# A helical minibinder against a Morganella DUF2441 protein

The target, a DUF2441 domain-containing protein from Morganella: MDTFYTLDRCLSLKTGMQLTLAVPQCPVIPLQSHATMMLPDGISRHAENYFLNLSVNLVNSDERYSAIIEMMLEDRRRSCFPEKPSRFQSIFACESVKDVTWFRGYSRAPIATPIFEIHSTTNCHRGDMNLLNMNCPPLELSRRLDLYWRGETDVLWDNYTPFWEVLISLPATVGNVVQE

The starting binder, 65 residues long: VTERQEQLSEAIYDLKEAEQSADSIQSKLTWDKSLSEEERAYLKSELEEVKERIRELREEIEELQ

Predicted complex (target, then binder):
């Protein structure tokens, strides 16, 4: 059993809660059928709300990041890194409280946003999330996605620093709130 | 929530903004084949300014931790 730390931005986590995969819920039946075929074990609730909800604004996304990157990552994973956990079936975490505290500032979350322990007995992946931006030609993006799945990084510019996130394959258990 | 924690969170946010600016400038220098010599020189100068701000923000964050 490994312990990681996650930022509860949705204010929905409780100690002892079981995070599980769910059947995709979409009002468009062909899309629901496609999602079920792609991910028959289900998806995380984060993935359902972010990637299967057409109200998520792909056009107004930060040009350095787009929900399309998520689809490219998943297609690449399925083709070349099938042993790695899917981001559509994972919760995101960090290896330390310090890293989550950094992410709280980075993501503009309110300072009171709680940090929870996440307990995992399942497959995990550590990747540099700073690689995942579209500020480069598409072939370079493809190279960066492979680095992400290999758990590697690169010095993309002189002062570049990686930010290591952990994908925790669901199911997982919410532990105690971190006392800060 | 302490004033120090708020200052730290704000500095991290400012650092993210500065790093994104540096990434954008560097990306133009690396990938934009249409840059003139003058545009390239301007962007290099801007990048050095942003790098200095990043250095200052990192120092501030270290002091607040």
């Amino acid at each position: 059993m490994d312990t990681f730390y996650t930022l509860d931005r949705c204010l929905s986590l409780k100690t002892g809660m079981q995070l599980t995969l769910a059947v995709p819920q979409c009002p468009v039946i062909p899309l629901q059928s496609h999602a079920t075929m792609m991910l028959p074990d289900g998806i995380s609730r984060h993935a359902e709300n972010y990637f299967l909800n057409l109200s998520v604004n792909l056009v107004n996304s930060d040009e350095r990041y787009s929900a399309i990157i998520e689809m490219m990552l998943e297609d690449r994973r399925r083709s070349c890194f099938p042993e790695k956990p899917s981001r559509f079936q994972s919760i995101f975490a960090c290896e330390s409280v310090k890293d989550v505290t950094w992410f709280r500032g980075y993501s503009r979350a309110p300072i009171a946003t709680p940090i929870f322990e996440i307990h995992s007995t399942t497959n995990c992946h550590r990747g540099d999330m700073n690689l995942l931006n579209m500020n480069c030609p598409p072939l370079e993006l493809s190279r960066r996605l492979d680095l992400y799945w290999r758990g590697e990084t690169d010095v993309l510019w002189d002062n570049y620093t990686p930010f290591w996130e952990v994908l925790i394959s669901l199911p997982a258990t919410v532990g105690n709130v971190v006392q800060e | 929530v302490t004033e120090r924690q708020e200052q730290l969170s704000e500095a991290i946010y400012d650092l993210k903004e500065a790093e994104q600016s540096a990434d954008s400038i560097q990306s133009k220098l690396t990938w934009d084949k249409s840059l003139s010599e003058e545009e390239r020189a301007y962007l290099k100068s801007e990048l050095e300014e942003v790098k200095e701000r990043i250095r200052e923000l990192r120092e501030e964050i270290e002091e607040l931790q």

The binder lays its first helix across the site, with support from the second. On the target, helical residues W102, G105 and Y106 sit beside a loop running from R108 to I111. Farther along lie the loop residues W157 to N159 and N133 to P137, with helical E140 and R144 nearby.

All structures and binding outcomes here are computational estimates, and none has been measured. Each round makes replacements in the baseline, the best design so far.

## Packing along helix 1

Round 1 tries L15→K, and the design is predicted to bind more weakly. Leucine packs against target W102, whereas lysine finds no steady partner, and binder A22 and I54 also come off target W157. A charged side chain is probably a poor cover for the indole ring here, so leucine stays.

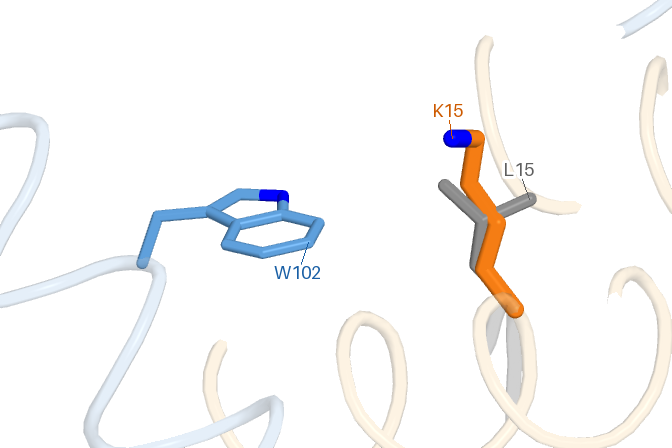
Close-up of L15→K with target W102, showing the old side chain in gray, the new one in orange and the target in blue. Throughout, dashed lines are the polar contacts of just the one model drawn; the text goes by what most predictions agree on, which may be fewer bonds.

In round 2, K16→F scores level with the baseline and is not kept. Lysine lies against target Y106 and hydrogen-bonds to its backbone. Phenylalanine gives up that bond but packs on both Y106 and target R64, apparently an even trade.

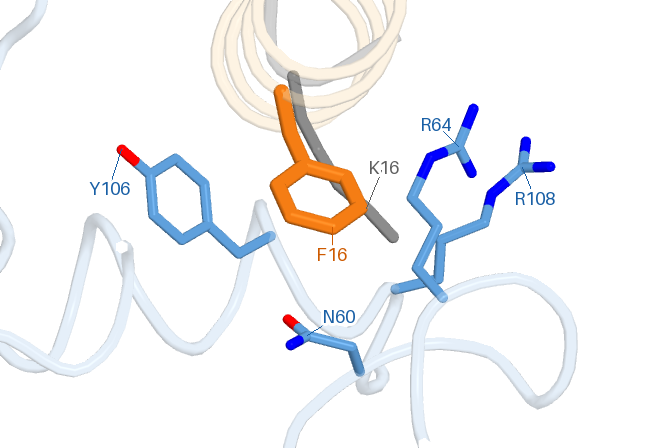
K16→F with target N60, R64, Y106 and R108.

Round 3 brings W31→F, which is predicted to bind more tightly and becomes the baseline. The smaller ring keeps tryptophan's contacts with target P137 and E140 but leaves C136. Binder S27 shifts its packing from target N135 to C136, binder S24 settles on N135, and binder D23 gains a salt bridge to target R144. Less bulk may let this end of the helix seat better.

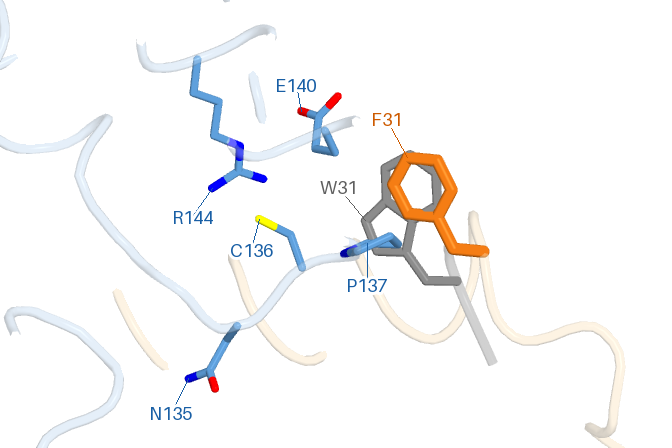
W31→F with target N135, C136, P137, E140 and R144.

## Charged residues around target W157

With E19→D in round 4, predicted binding is essentially unchanged. Both acids rest against target W157, so the extra methylene seems to matter little. Glutamate remains.

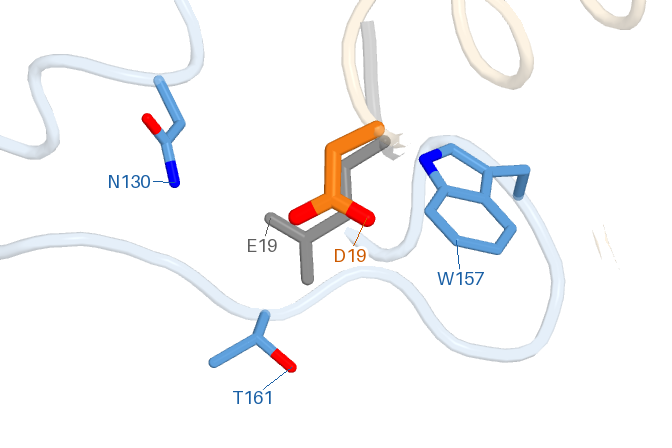
E19→D with target N130, W157 and T161.

Round 5 makes D23→N, and it scores below the baseline. Asparagine preserves the hydrogen bond to target N133 and the packing on W157, but a neutral amide cannot form the salt bridge to R144. Binder S27 and I54 lose packing too. Since the two side chains are nearly the same shape, the lost charge is the likely cause, and aspartate stays.

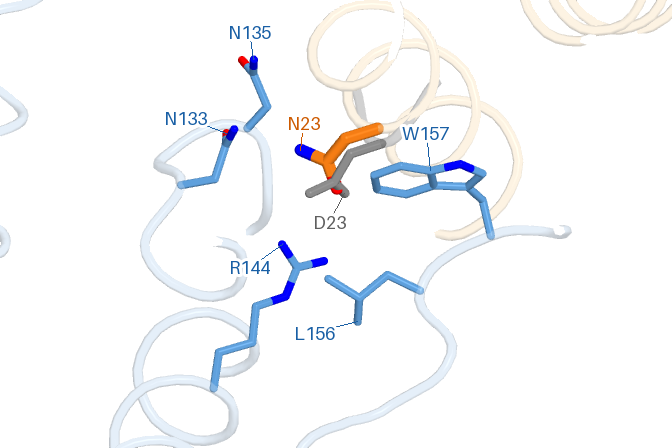
D23→N with target N133, N135, R144, L156 and W157.

R58→E, in round 6, is predicted to weaken binding and is dropped. Arginine reaches from helix 2 to hydrogen-bond with the backbone of target N159, while glutamate makes no lasting contact. It is shorter, cannot donate that bond, and may be repelled by target D158 close by.

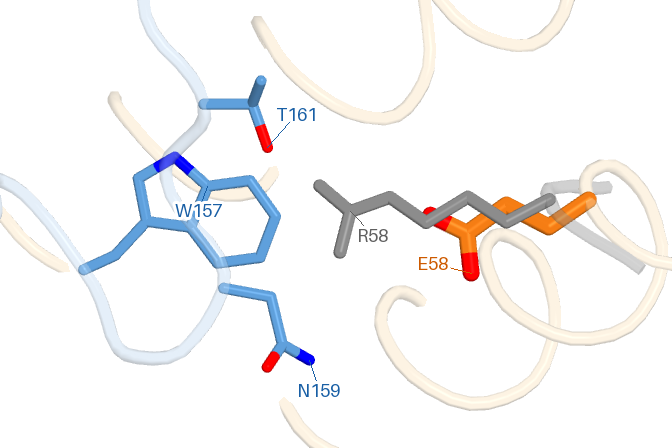
R58→E with target W157, N159 and T161.

## The flanks of the site

Round 7 combines Y13→E with F31→Y, and the pair scores far below the baseline. Beforehand, binder Y13 packs against target R108, and F31 against target P137 and E140. Afterward the binder cannot be placed with confidence, leaving no new contacts to interpret. Either the lost ring at 13 or the added hydroxyl at 31 could be responsible, and both are discarded.

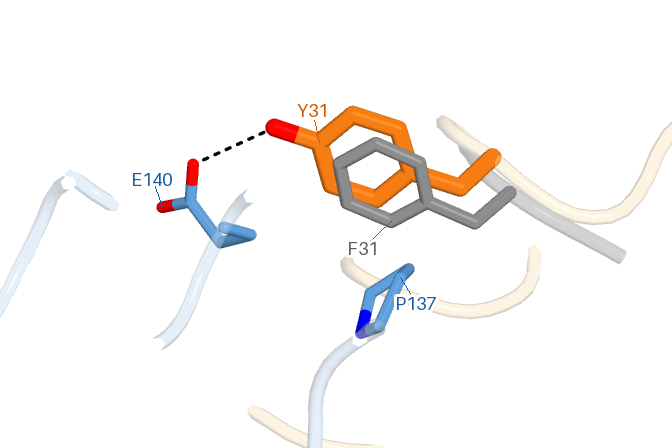
F31→Y with target P137 and E140.

In round 8, S27→H is predicted to bind much more weakly. Serine sits against target C136, and with histidine no reliable binding arrangement emerges. An imidazole may simply be too large this close to the target loop, though no contacts are available to confirm it. Serine is retained.

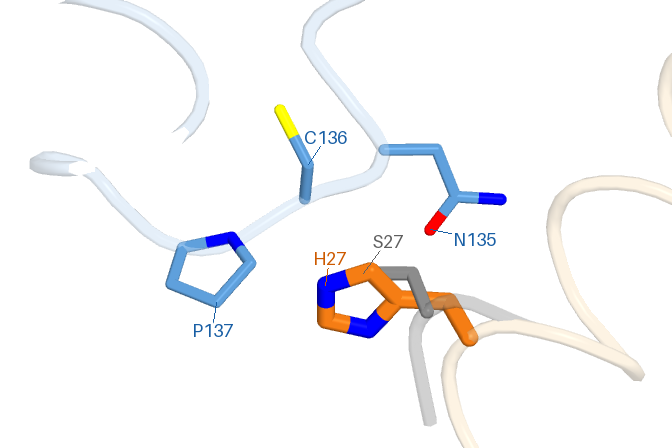
S27→H with target N135, C136 and P137.

Round 9 introduces S9→N, which scores above the baseline and is carried forward. Serine only grazes target R104, G105 and I111. The longer asparagine hydrogen-bonds to the backbone of target G105 and A109 and packs on I111, as binder E6 now does too. The amide's reach to exposed backbone plausibly outweighs the accompanying loss of binder K16's bond to target Y106.

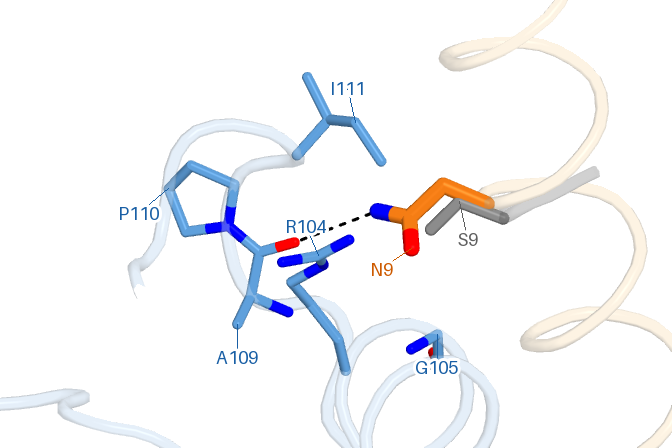
S9→N with target R104, G105, A109, P110 and I111.

## The central stretch of helix 1

For D23→H in round 10, the prediction is weaker binding, so it is set aside. Histidine still hydrogen-bonds to target N133 and packs on W157, but it meets R144 with a hydrogen bond in place of aspartate's salt bridge. Binder E19 and A22 slip off target W157, and S27 off target C136. As with asparagine, a neutral polar group seems not to substitute for the charge.

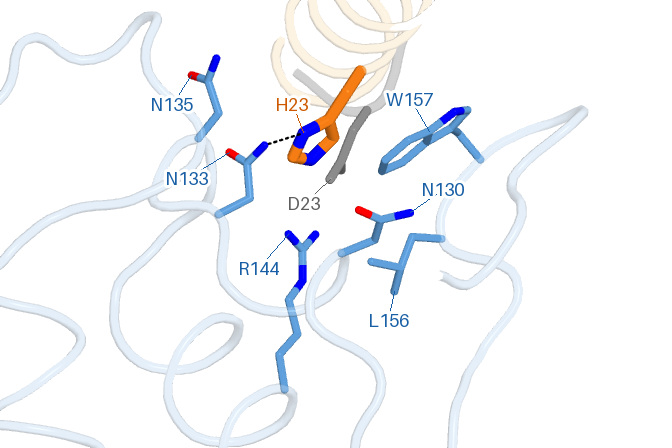
D23→H with target N130, N133, N135, R144, L156 and W157.

Round 11 tests K16→Y, which scores about the same as the baseline and is not adopted. Tyrosine packs on target Y106 just as lysine does, while binder S24 loses a hydrogen bond to target N135 and binder S27 leaves target C136. Like phenylalanine earlier, a ring here offers no evident advantage by itself.

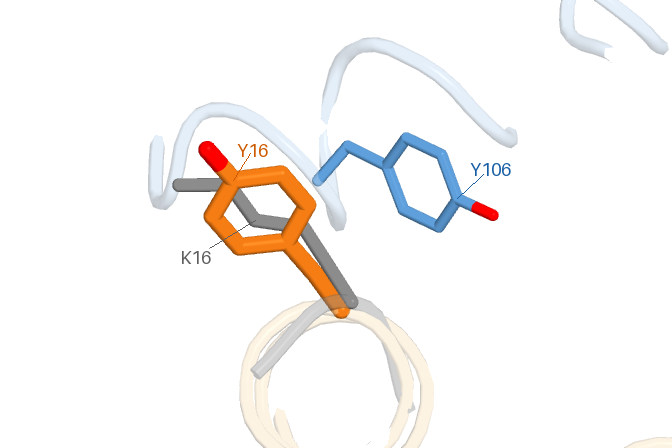
K16→Y with target Y106.

Round 12 pairs I12→L with K16→Y, and this design is predicted to bind more tightly, so both enter the baseline. Leucine covers the same target residues as isoleucine, W102, G105 and Y106, and tyrosine again lies on Y106. The hydrogen bond to target N135 now comes from binder Q20 instead of S24.

Because K16→Y alone is neutral, the gain points to leucine, either by itself or together with tyrosine. The contacts do not explain it, but leucine favors helices more than β-branched isoleucine does and may fit the surface over G105 better.

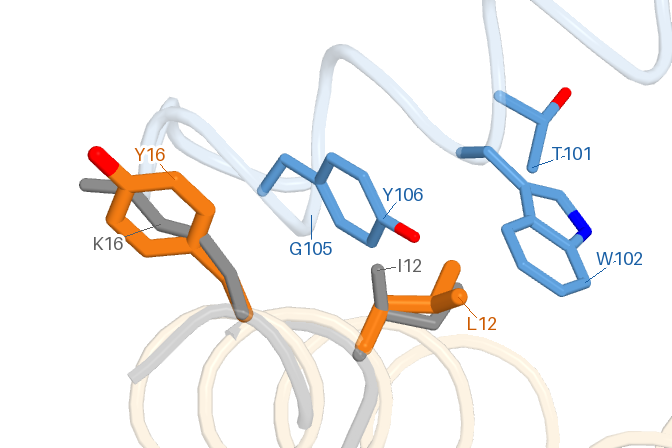
I12→L and K16→Y with target T101, W102, G105 and Y106.

Round 13 returns to D23→H on this new baseline, and it scores below it. The salt bridge to target R144 again becomes a hydrogen bond. Binder Q20 switches from target N135 to N133, and binder S24 trades packing on N135 for a hydrogen bond, but these adjustments apparently cannot make up for the carboxylate. Aspartate stays.

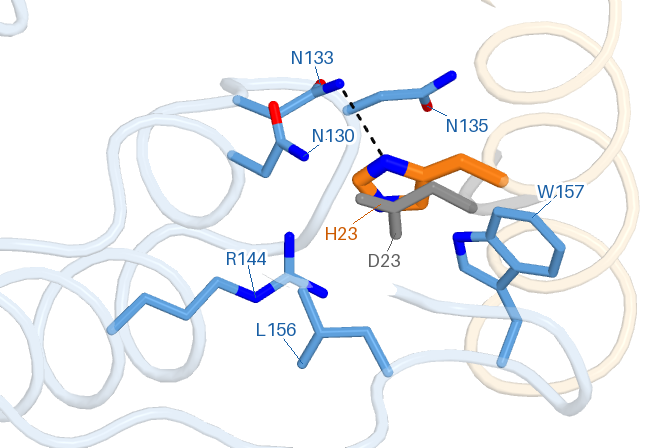
D23→H with target N130, N133, N135, R144, L156 and W157.

## The rim at target W102 and I111

In round 14, I61→Y leaves predicted binding much as it was. Either side chain packs on target W102. Binder Y13 gains a backbone-to-backbone hydrogen bond with target G105, while binder L12 loses touch with target Y106. The larger ring seems to be accommodated without benefit, and isoleucine remains.

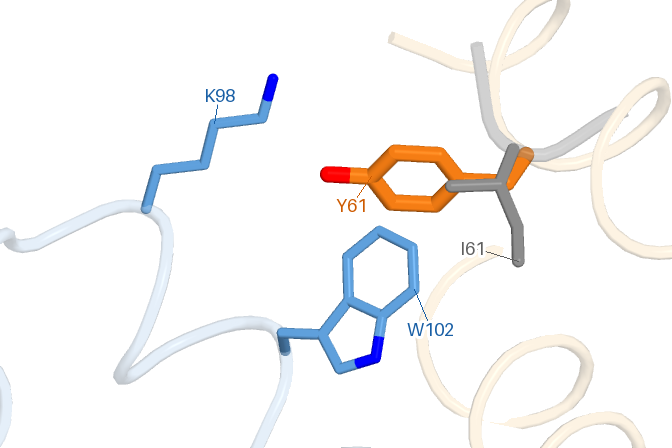
I61→Y with target K98 and W102.

E6→I, in round 15, scores on a par with the baseline and is not taken up. Glutamate packs on target I111, which isoleucine only brushes despite being more hydrophobic. New hydrogen bonds from binder Y13 to target G105 and from binder Q65 to target W102 bring no net gain.

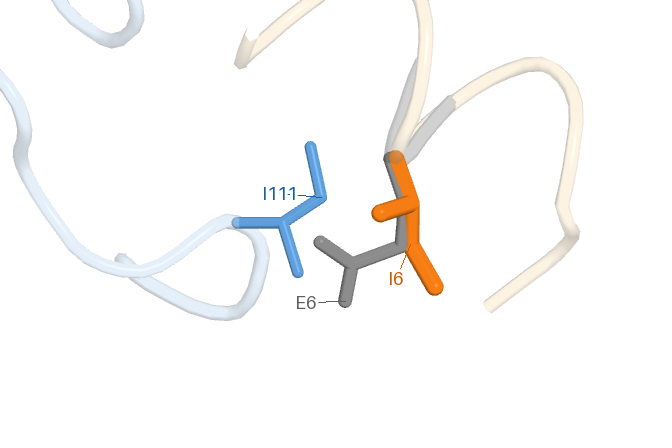
E6→I with target I111.

## What the target asks of a binder

The best design is that of round 12, carrying S9→N, I12→L, K16→Y and W31→F. It is predicted to bind far more tightly than the start, with a confidently modelled interface.

Its sequence: VTERQEQLNEALYDLYEAEQSADSIQSKLTFDKSLSEEERAYLKSELEEVKERIRELREEIEELQ

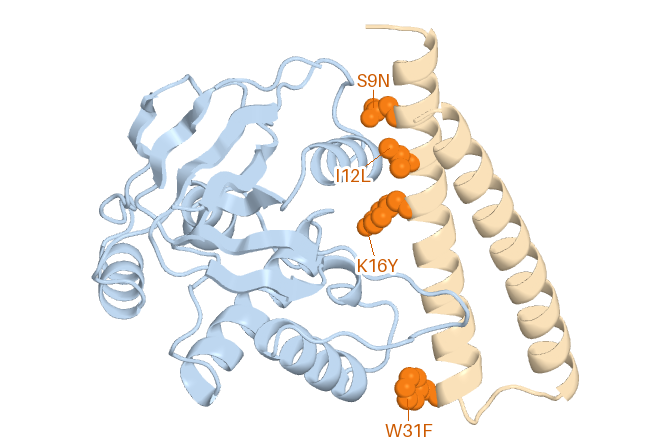
The whole final complex, with the target pale blue, the binder pale orange and side chains that differ from the start as orange spheres.

The predictions favor nonpolar cover for target W102 and Y106, supplied by leucines at binder positions 12 and 15, and phenylalanine over tryptophan at 31, against target P137. Binder E19, A22, D23, Q26 and I54 surround target W157.

Around this packing, they favor specific polar partners: asparagine at 9 for the backbone of target G105 and A109, aspartate at 23 for target R144, and arginine at 58 for the backbone of target N159. Positions 6, 16, 19 and 61 tolerate the alternatives tried.

The changes to avoid, on these predictions, are lysine at 15, loss of the negative charge at 23, glutamate at 58, a bulky residue such as histidine at 27, and the combination of Y13→E with F31→Y.